# Designing a minibinder for a phage-related protein

A phenylalanine on a loop is the most distinctive residue of this site on the target, a phage-related protein. The sequence used here may be a single domain of that protein.

Target sequence: MAAKERFTLNSQTIWQPDKDLGYSLETTYTKDSTRSQGGTGHFTPMFTVEQFAYTASNVPVAEVTKILQIIGKGKSFTLHAFSPYYGEWRNALFYVGKGNLSIGVLSEDQKTISSLTFNMQGVKPL

Starting minibinder, 63 residues: MNLKYLRMILRQQRKLGVSGVELIALENMVRYAQEQTEKNGLADETAVEIAYYVVEDYKKRFQ

Predicted complex (target, then binder):
Amino acid sequence: MAAKERFTLNSQTIWQPDKDLGYSLETTYTKDSTRSQGGTGHFTPMFTVEQFAYTASNVPVAEVTKILQIIGKGKSFTLHAFSPYYGEWRNALFYVGKGNLSIGVLSEDQKTISSLTFNMQGVKPL
Amino acid sequence: MNLKYLRMILRQQRKLGVSGVELIALENMVRYAQEQTEKNGLADETAVEIAYYVVEDYKKRFQ
């Protein structure tokens, strides 16, 4: 029997989260009830993206560094994860927005970080 | 493509008198990309990438 696939970022296997990645569908509404003078139309986009939540405890420093160098540059990256929406493991572009990353404390022996938590938002609407 | 370049294209399209759905789409793409850089701290290229897909999705749903 095949084992569960491992999560990767940019095709690199990362330290696996304490449990599976958390999953949610995020629908964004931009309601603009105010039209500009002159009748210029504005798009009011409503779209849904996937969100994956990563949580890990006592992560080796080198593994935290590896992940941060991928997610911390303000650039999109490819996540390999199981999508409940599509019912399959797939690769898709994600990003980590401002305020969606939290890092715990360095251990006394300086080998681990107590926690690493971040949320990944999908680039392409579903 | 980055946000500065995208704004330059928009300015040039307006100067040439271009109008219609494609101009409105370009205006919304610039607006949304600006919001992404400000709200999420993303690199300009990534913000434009996100804005492109959002605008394309919107256009597709209303064709």
């Amino acid at each position: 029997m095949a084992a569960k696939e491992r999560f990767t970022l940019n095709s690199q296997t990362i330290w696996q989260p304490d449990k599976d990645l958390g999953y949610s569908l995020e629908t964004t509404y931009t309601k603009d009830s105010t039209r500009s003078q002159g009748g210029t139309g504005h798009f009011t986009p409503m779209f849904t993206v996937e969100q994956f939540a990563y949580t890990a405890s006592n992560v080796p420093v080198a593994e935290v560094t590896k992940i941060l160098q991928i997610i911390g540059k303000g650039k999109s990256f490819t996540l390999h994860a199981f999508s409940p929406y599509y019912g399959e493991w797939r690769n898709a572009l994600f990003y980590v927005g401002k305020g969606n990353l939290s890092i715990g404390v360095l251990s006394e022996d300086q080998k681990t970080i107590s926690s690493l938590t971040f949320n990944m938002q999908g680039v392409k609407p579903l | 493509m980055n946000l500065k370049y995208l704004r330059m294209i928009l300015r040039q399209q307006r100067k040439l008198g271009v109008s219609g759905v494609e101009l409105i789409a370009l205006e919304n793409m610039v607006r949304y990309a600006q919001e992404q850089t400000e709200k999420n701290g993303l690199a300009d290229e990534t913000a434009v990438e996100i804005a492109y897909y959002v605008v394309e999705d919107y256009k597709k749903r209303f064709q």

All structures and outcomes are computed, so every change in binding is a prediction rather than a measurement.

Initially, binder helices 2 and 3 flank that phenylalanine, target F43. The loop between them meets target G74 and Y95, while helix 3 also runs along target F47 and V123 to P125.

## L to W at position 42

This loop edit scores far below the starting design. Binder L42 rests against target G74 and Y95, whereas the tryptophan version cannot be placed reliably on the target. The indole may be too bulky for this spot.

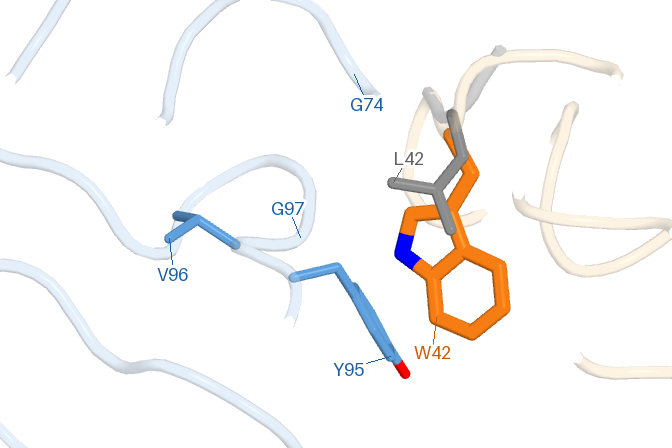
L to W at position 42, overlaid on the earlier pose, with the old side chain gray, the new one orange, and target G74, Y95, V96 and G97 blue. These views use one predicted model apiece and draw its polar contacts as dashes; only those that persist from model to model count as bonds in the text.

## R to Q at position 61

Predicted affinity holds about level with this helix 3 edit, and the starting design remains the current lead. Binder R61 hydrogen-bonds to the backbone of target M46, which the shorter glutamine only grazes. Binder R31 also loses its bond to the target F43 backbone, so neither bond seems essential here.

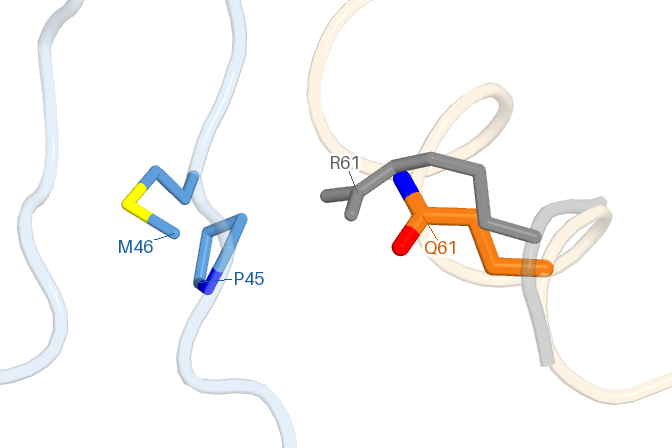
R to Q at position 61, beside target P45 and M46.

## A to L at position 25, R to Y at position 31, V to T at position 55

The design scores about even with the current lead and is not kept. The original residues, on helices 2 and 3, all touch target F43. Their replacements make no lasting contact, and binder K59 leaves that ring too. The contacts do not explain why this costs so little.

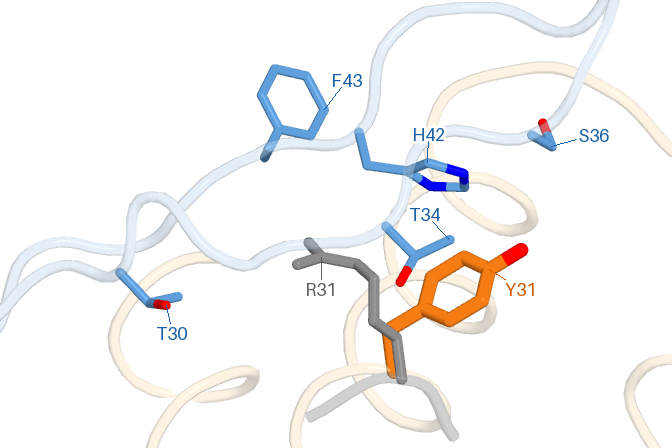
R to Y at position 31, with target T30, T34, S36, H42 and F43.

## Q to H at position 36, E to L at position 49, D to E at position 57

These edits are predicted to boost binding, and all carry forward. On helix 3, binder L49 gives up glutamate's hydrogen bond to target S76 but stays against target V123, plausibly a better partner for a nonpolar side chain. Binder position 57 still meets target P125, and position 36 still only brushes target Y95.

Elsewhere, binder T46 gains contact with target Y95, while helix 2 loses some packing around target H42 and F43. No single edit can take the credit.

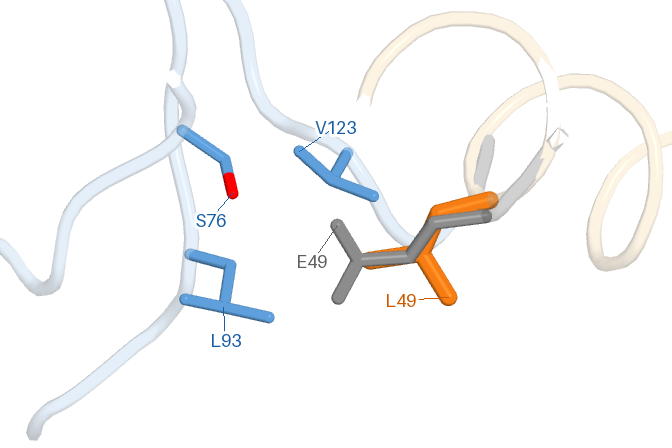
E to L at position 49, near target S76, L93 and V123.

## L to E at position 10

Predicted affinity rises, and this helix 1 edit joins the current lead. Neither side chain steadily touches the target. However, binder Y32 now lies against target T28 and F47, and binder H36 hydrogen-bonds to target Y95, while binder I50 leaves target V123. The effect is presumably indirect, perhaps through how the helices settle.

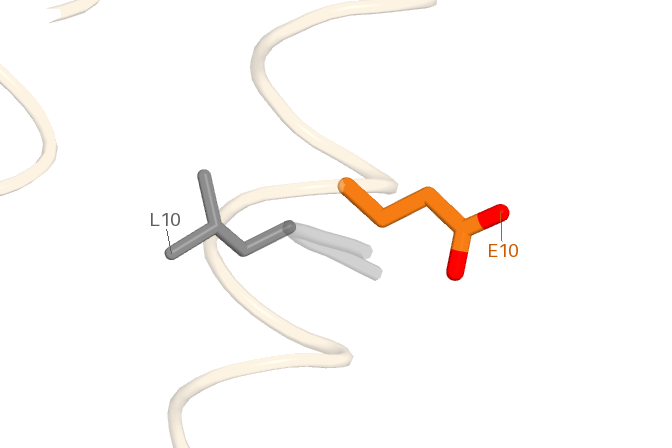
L to E at position 10, with the old binder overlaid on the new pose and no target residue close enough to draw.

## R to K at position 31, K to E at position 60, R to Q at position 61

This combination scores far below the current lead. Binder positions 31 and 60 have no stable target contact before or after, and position 61 loses its bond to the target M46 backbone. That loss was tolerated earlier. The charge reversal at position 60 may contribute, but it is not tested alone.

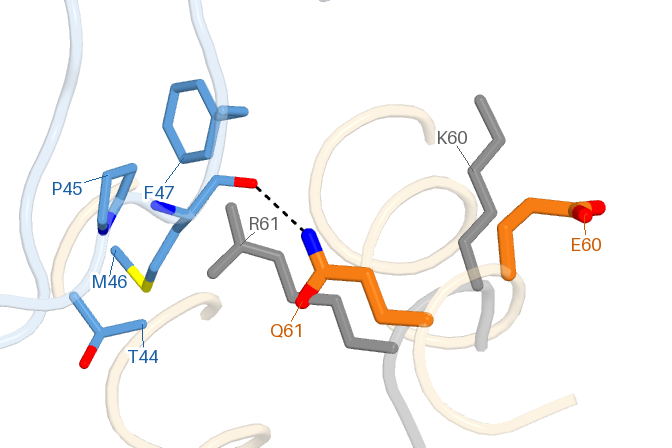
R to Q at position 61 and K to E at position 60, with target T44 to F47.

## H to F at position 36, A to P at position 43, Y to I at position 53

Predicted affinity falls steeply, and no dependable binding arrangement emerges. Phenylalanine cannot reproduce histidine's hydrogen bond to target Y95. Proline lacks an amide hydrogen and could disrupt the loop's backbone pairing with target G74. Isoleucine offers less reach than tyrosine across target V123 to P125. Any of these could be responsible.

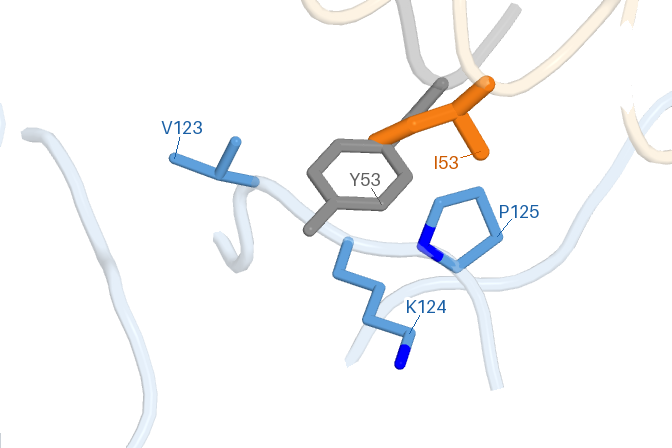
Y to I at position 53, overlaid on the earlier pose beside target V123, K124 and P125.

## A to S at position 25

This small helix 2 edit is predicted to diminish binding sharply. Neither residue holds a target contact. Binder Y32 loses its packing against target T28 and F47, which may explain the drop, although binder I50 regains target V123.

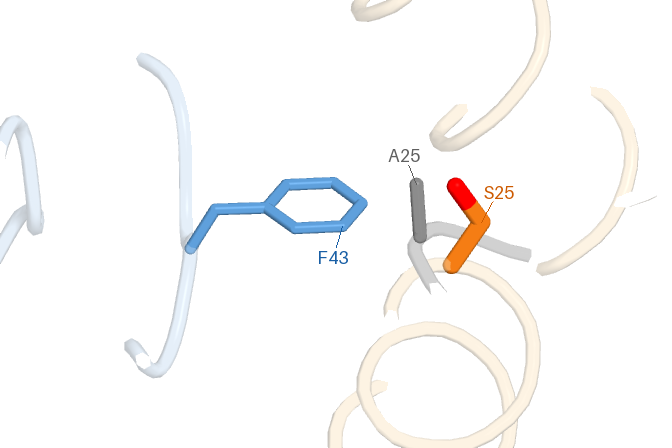
A to S at position 25 near target F43, with the old binder overlaid on the new pose.

## N to M at position 40, A to K at position 43, F to R at position 62

The design scores far below the current lead. Binder positions 40 and 43 keep their backbone bonds to target K98 and G74, respectively, and position 62 remains without a steady partner. Binder Y53 slips off target P125, but the contacts otherwise say little about so large a fall.

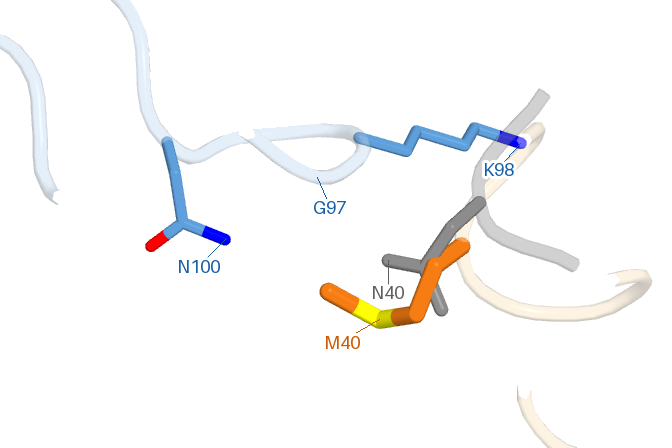
N to M at position 40, beside target G97, K98 and N100.

## Y to R at position 32

Predicted affinity falls a long way with this helix 2 edit. The tyrosine sits against target T28 and F47, whereas arginine merely skims target Y29 and T44. Binder H36, I50 and V54 pick up target Y29, apparently without making up for the lost aromatic packing.

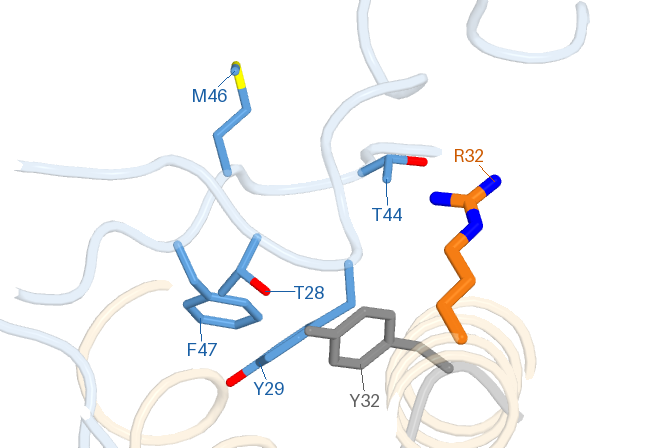
Y to R at position 32, with target T28, Y29, T44, M46 and F47.

## L to M at position 42, L to F at position 49, E to P at position 57

Together these are predicted to diminish binding greatly, leaving the binder's placement uncertain. Beforehand, binder L42 touches target Y95, binder L49 makes only glancing contacts, and binder E57 meets target F47 and P125. Proline within helix 3 is a natural suspect, though the other replacements may also fit poorly.

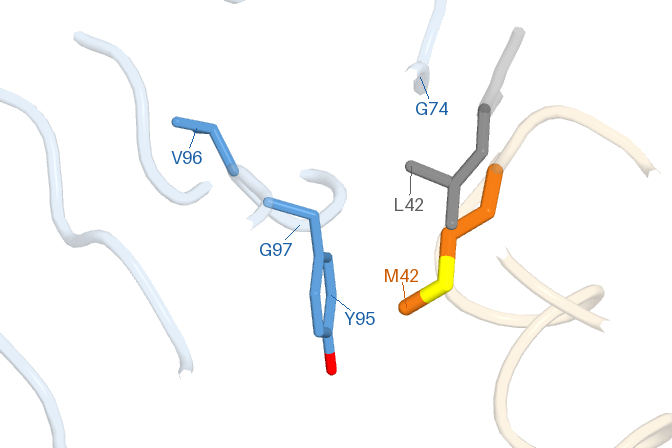
L to M at position 42, with target G74, Y95, V96 and G97.

## E to R at position 57

This charge reversal on helix 3 scores far below the current lead. Arginine keeps contact with target P125 and adds hydrogen bonds to the backbones of target P125 and L126, but loses target F47. The new bonds may not offset that lost packing or the altered charge.

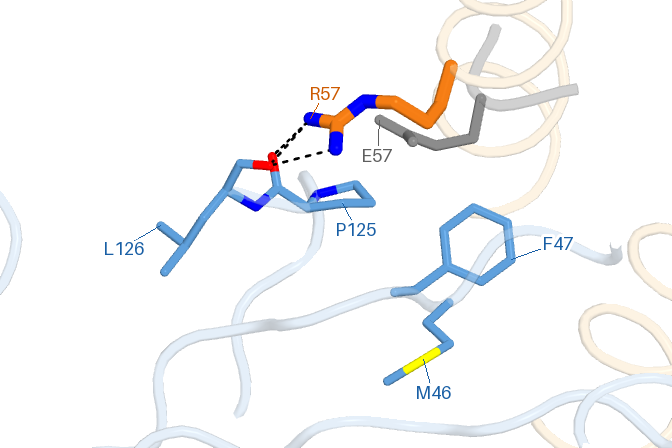
E to R at position 57, among target M46, F47, P125 and L126.

## H to M at position 36, Y to D at position 53, E to W at position 57

Predicted affinity falls heavily, and the modelled complex is unreliable. The edits remove the histidine that bonds to target Y95, replace the ring over target V123 to P125 with a short acid, and add bulk where glutamate met target F47. Their effects cannot be separated.

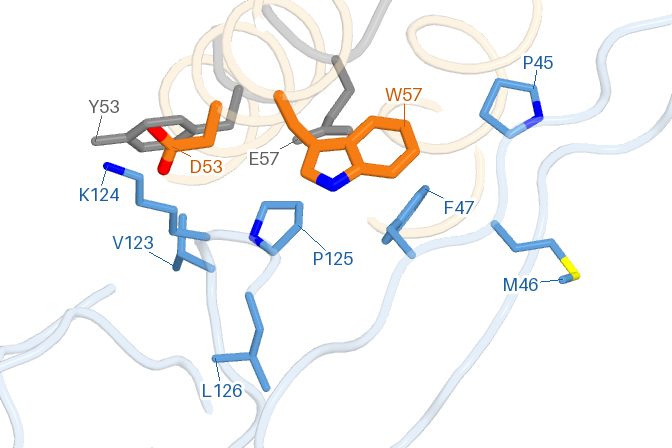
E to W at position 57 and Y to D at position 53, with target P45 to F47 and V123 to L126.

## A to S at position 25, R to K at position 31, R to Q at position 61

This design scores far above the current lead and replaces it. The binder shifts, bringing previously idle helix 2 positions into play. Binder S25 touches target F43 and hydrogen-bonds to its backbone, while binder K31 lies along target T30 and forms a salt bridge with target D32. Binder position 61 trades its bond to target M46 for contact with target F43.

Binder N28 and M29 also engage target F43, and binder Y32 hydrogen-bonds to target T28, although binder I50 leaves target Y95. Each edit has already appeared in a design that scored far lower, which suggests that they support the shifted arrangement jointly.

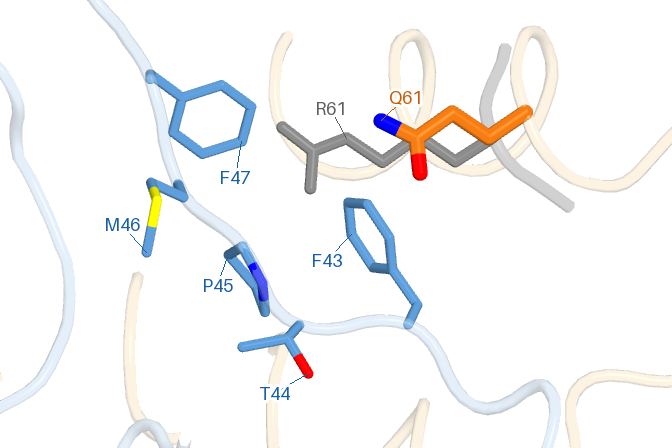
R to Q at position 61, beside target F43 to F47.

## S to I at position 25, T to S at position 46, Q to F at position 61

These edits are predicted to diminish binding severely, with no trustworthy placement of the binder. Isoleucine lacks serine's hydroxyl for bonding to the target F43 backbone. Binder T46 bonds to the backbones of target G74 and S76 and touches target Y95, and serine keeps its hydroxyl but drops its methyl. Phenylalanine at position 61 might also crowd target F43.

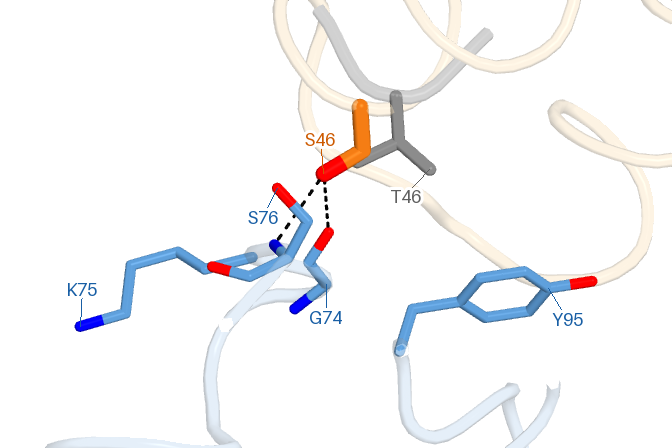
T to S at position 46, overlaid on the earlier pose with target G74, K75, S76 and Y95.

## G to H at position 41

This loop edit scores far below the current lead. Histidine leans on target K98, which glycine only brushes, but the binder moves. Binder S25 and N28 lose their bonds to the target F43 backbone, and binder Q61 bonds to target M46. A local gain seems to cost the distant grip.

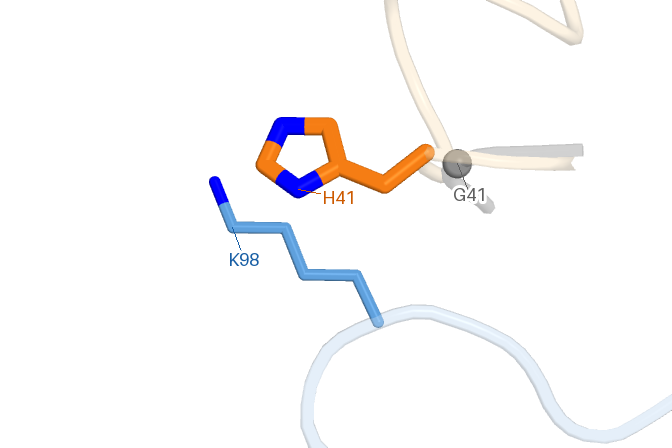
G to H at position 41, beside target K98.

## H to F at position 36

Predicted affinity falls sharply with this helix 2 edit. Histidine contacts target T28 and hydrogen-bonds to target Y95, which phenylalanine scarcely reaches. Again the binder shifts, and its S25 and N28 lose their bonds to target F43. A ring without histidine's polar nitrogens appears insufficient.

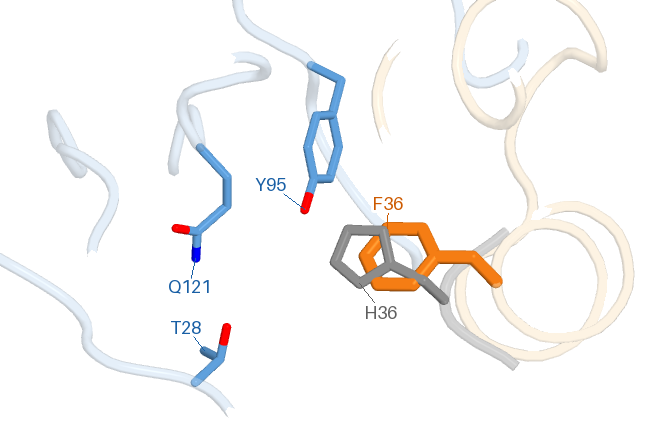
H to F at position 36, with target T28, Y95 and Q121.

## What the target wants from a binder

The best design carries E10, S25, K31, H36, L49, E57 and Q61. It scores far above the start, and its interface is predicted with confidence.

Final sequence: MNLKYLRMIERQQRKLGVSGVELISLENMVKYAQEHTEKNGLADETAVLIAYYVVEEYKKQFQ

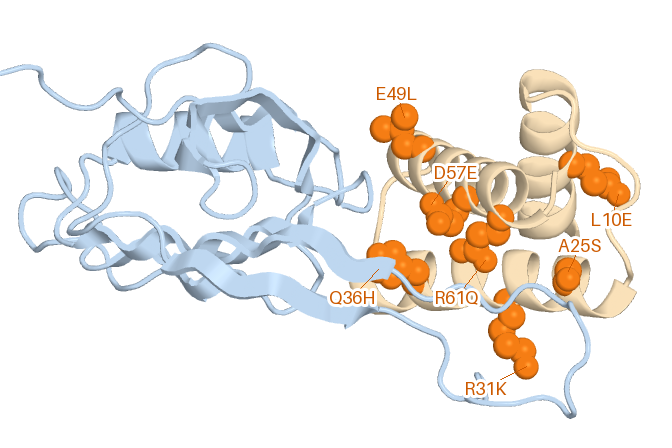
The final complex, with the target pale blue, the binder pale orange, and side chains that differ from the start as orange spheres.

The predictions favor surrounding target F43 with binder M29, E57, Y58, Q61 and F62, while small polar side chains at binder positions 25 and 28 bond to its backbone. Lysine at position 31 complements target D32. Binder S25, K31 and Q61 are best carried as a set.

Along the target's strands, the predictions favor tyrosine at binder position 32 against target T28 and F47, and a hydrogen-bonding histidine at 36 and leucine at 42 against target Y95. Binder positions 40 and 43 supply backbone pairing. Binder T46 beside target S76, and binder L49 and Y53 over target V123, also appear suitable, though the evidence comes from grouped edits. Binder E10 seems to help indirectly.

The predictions disfavor bulky rings at binder loop positions 41 and 42, arginine at 32 or 57, phenylalanine at 36 and, less certainly, proline at 43 or 57.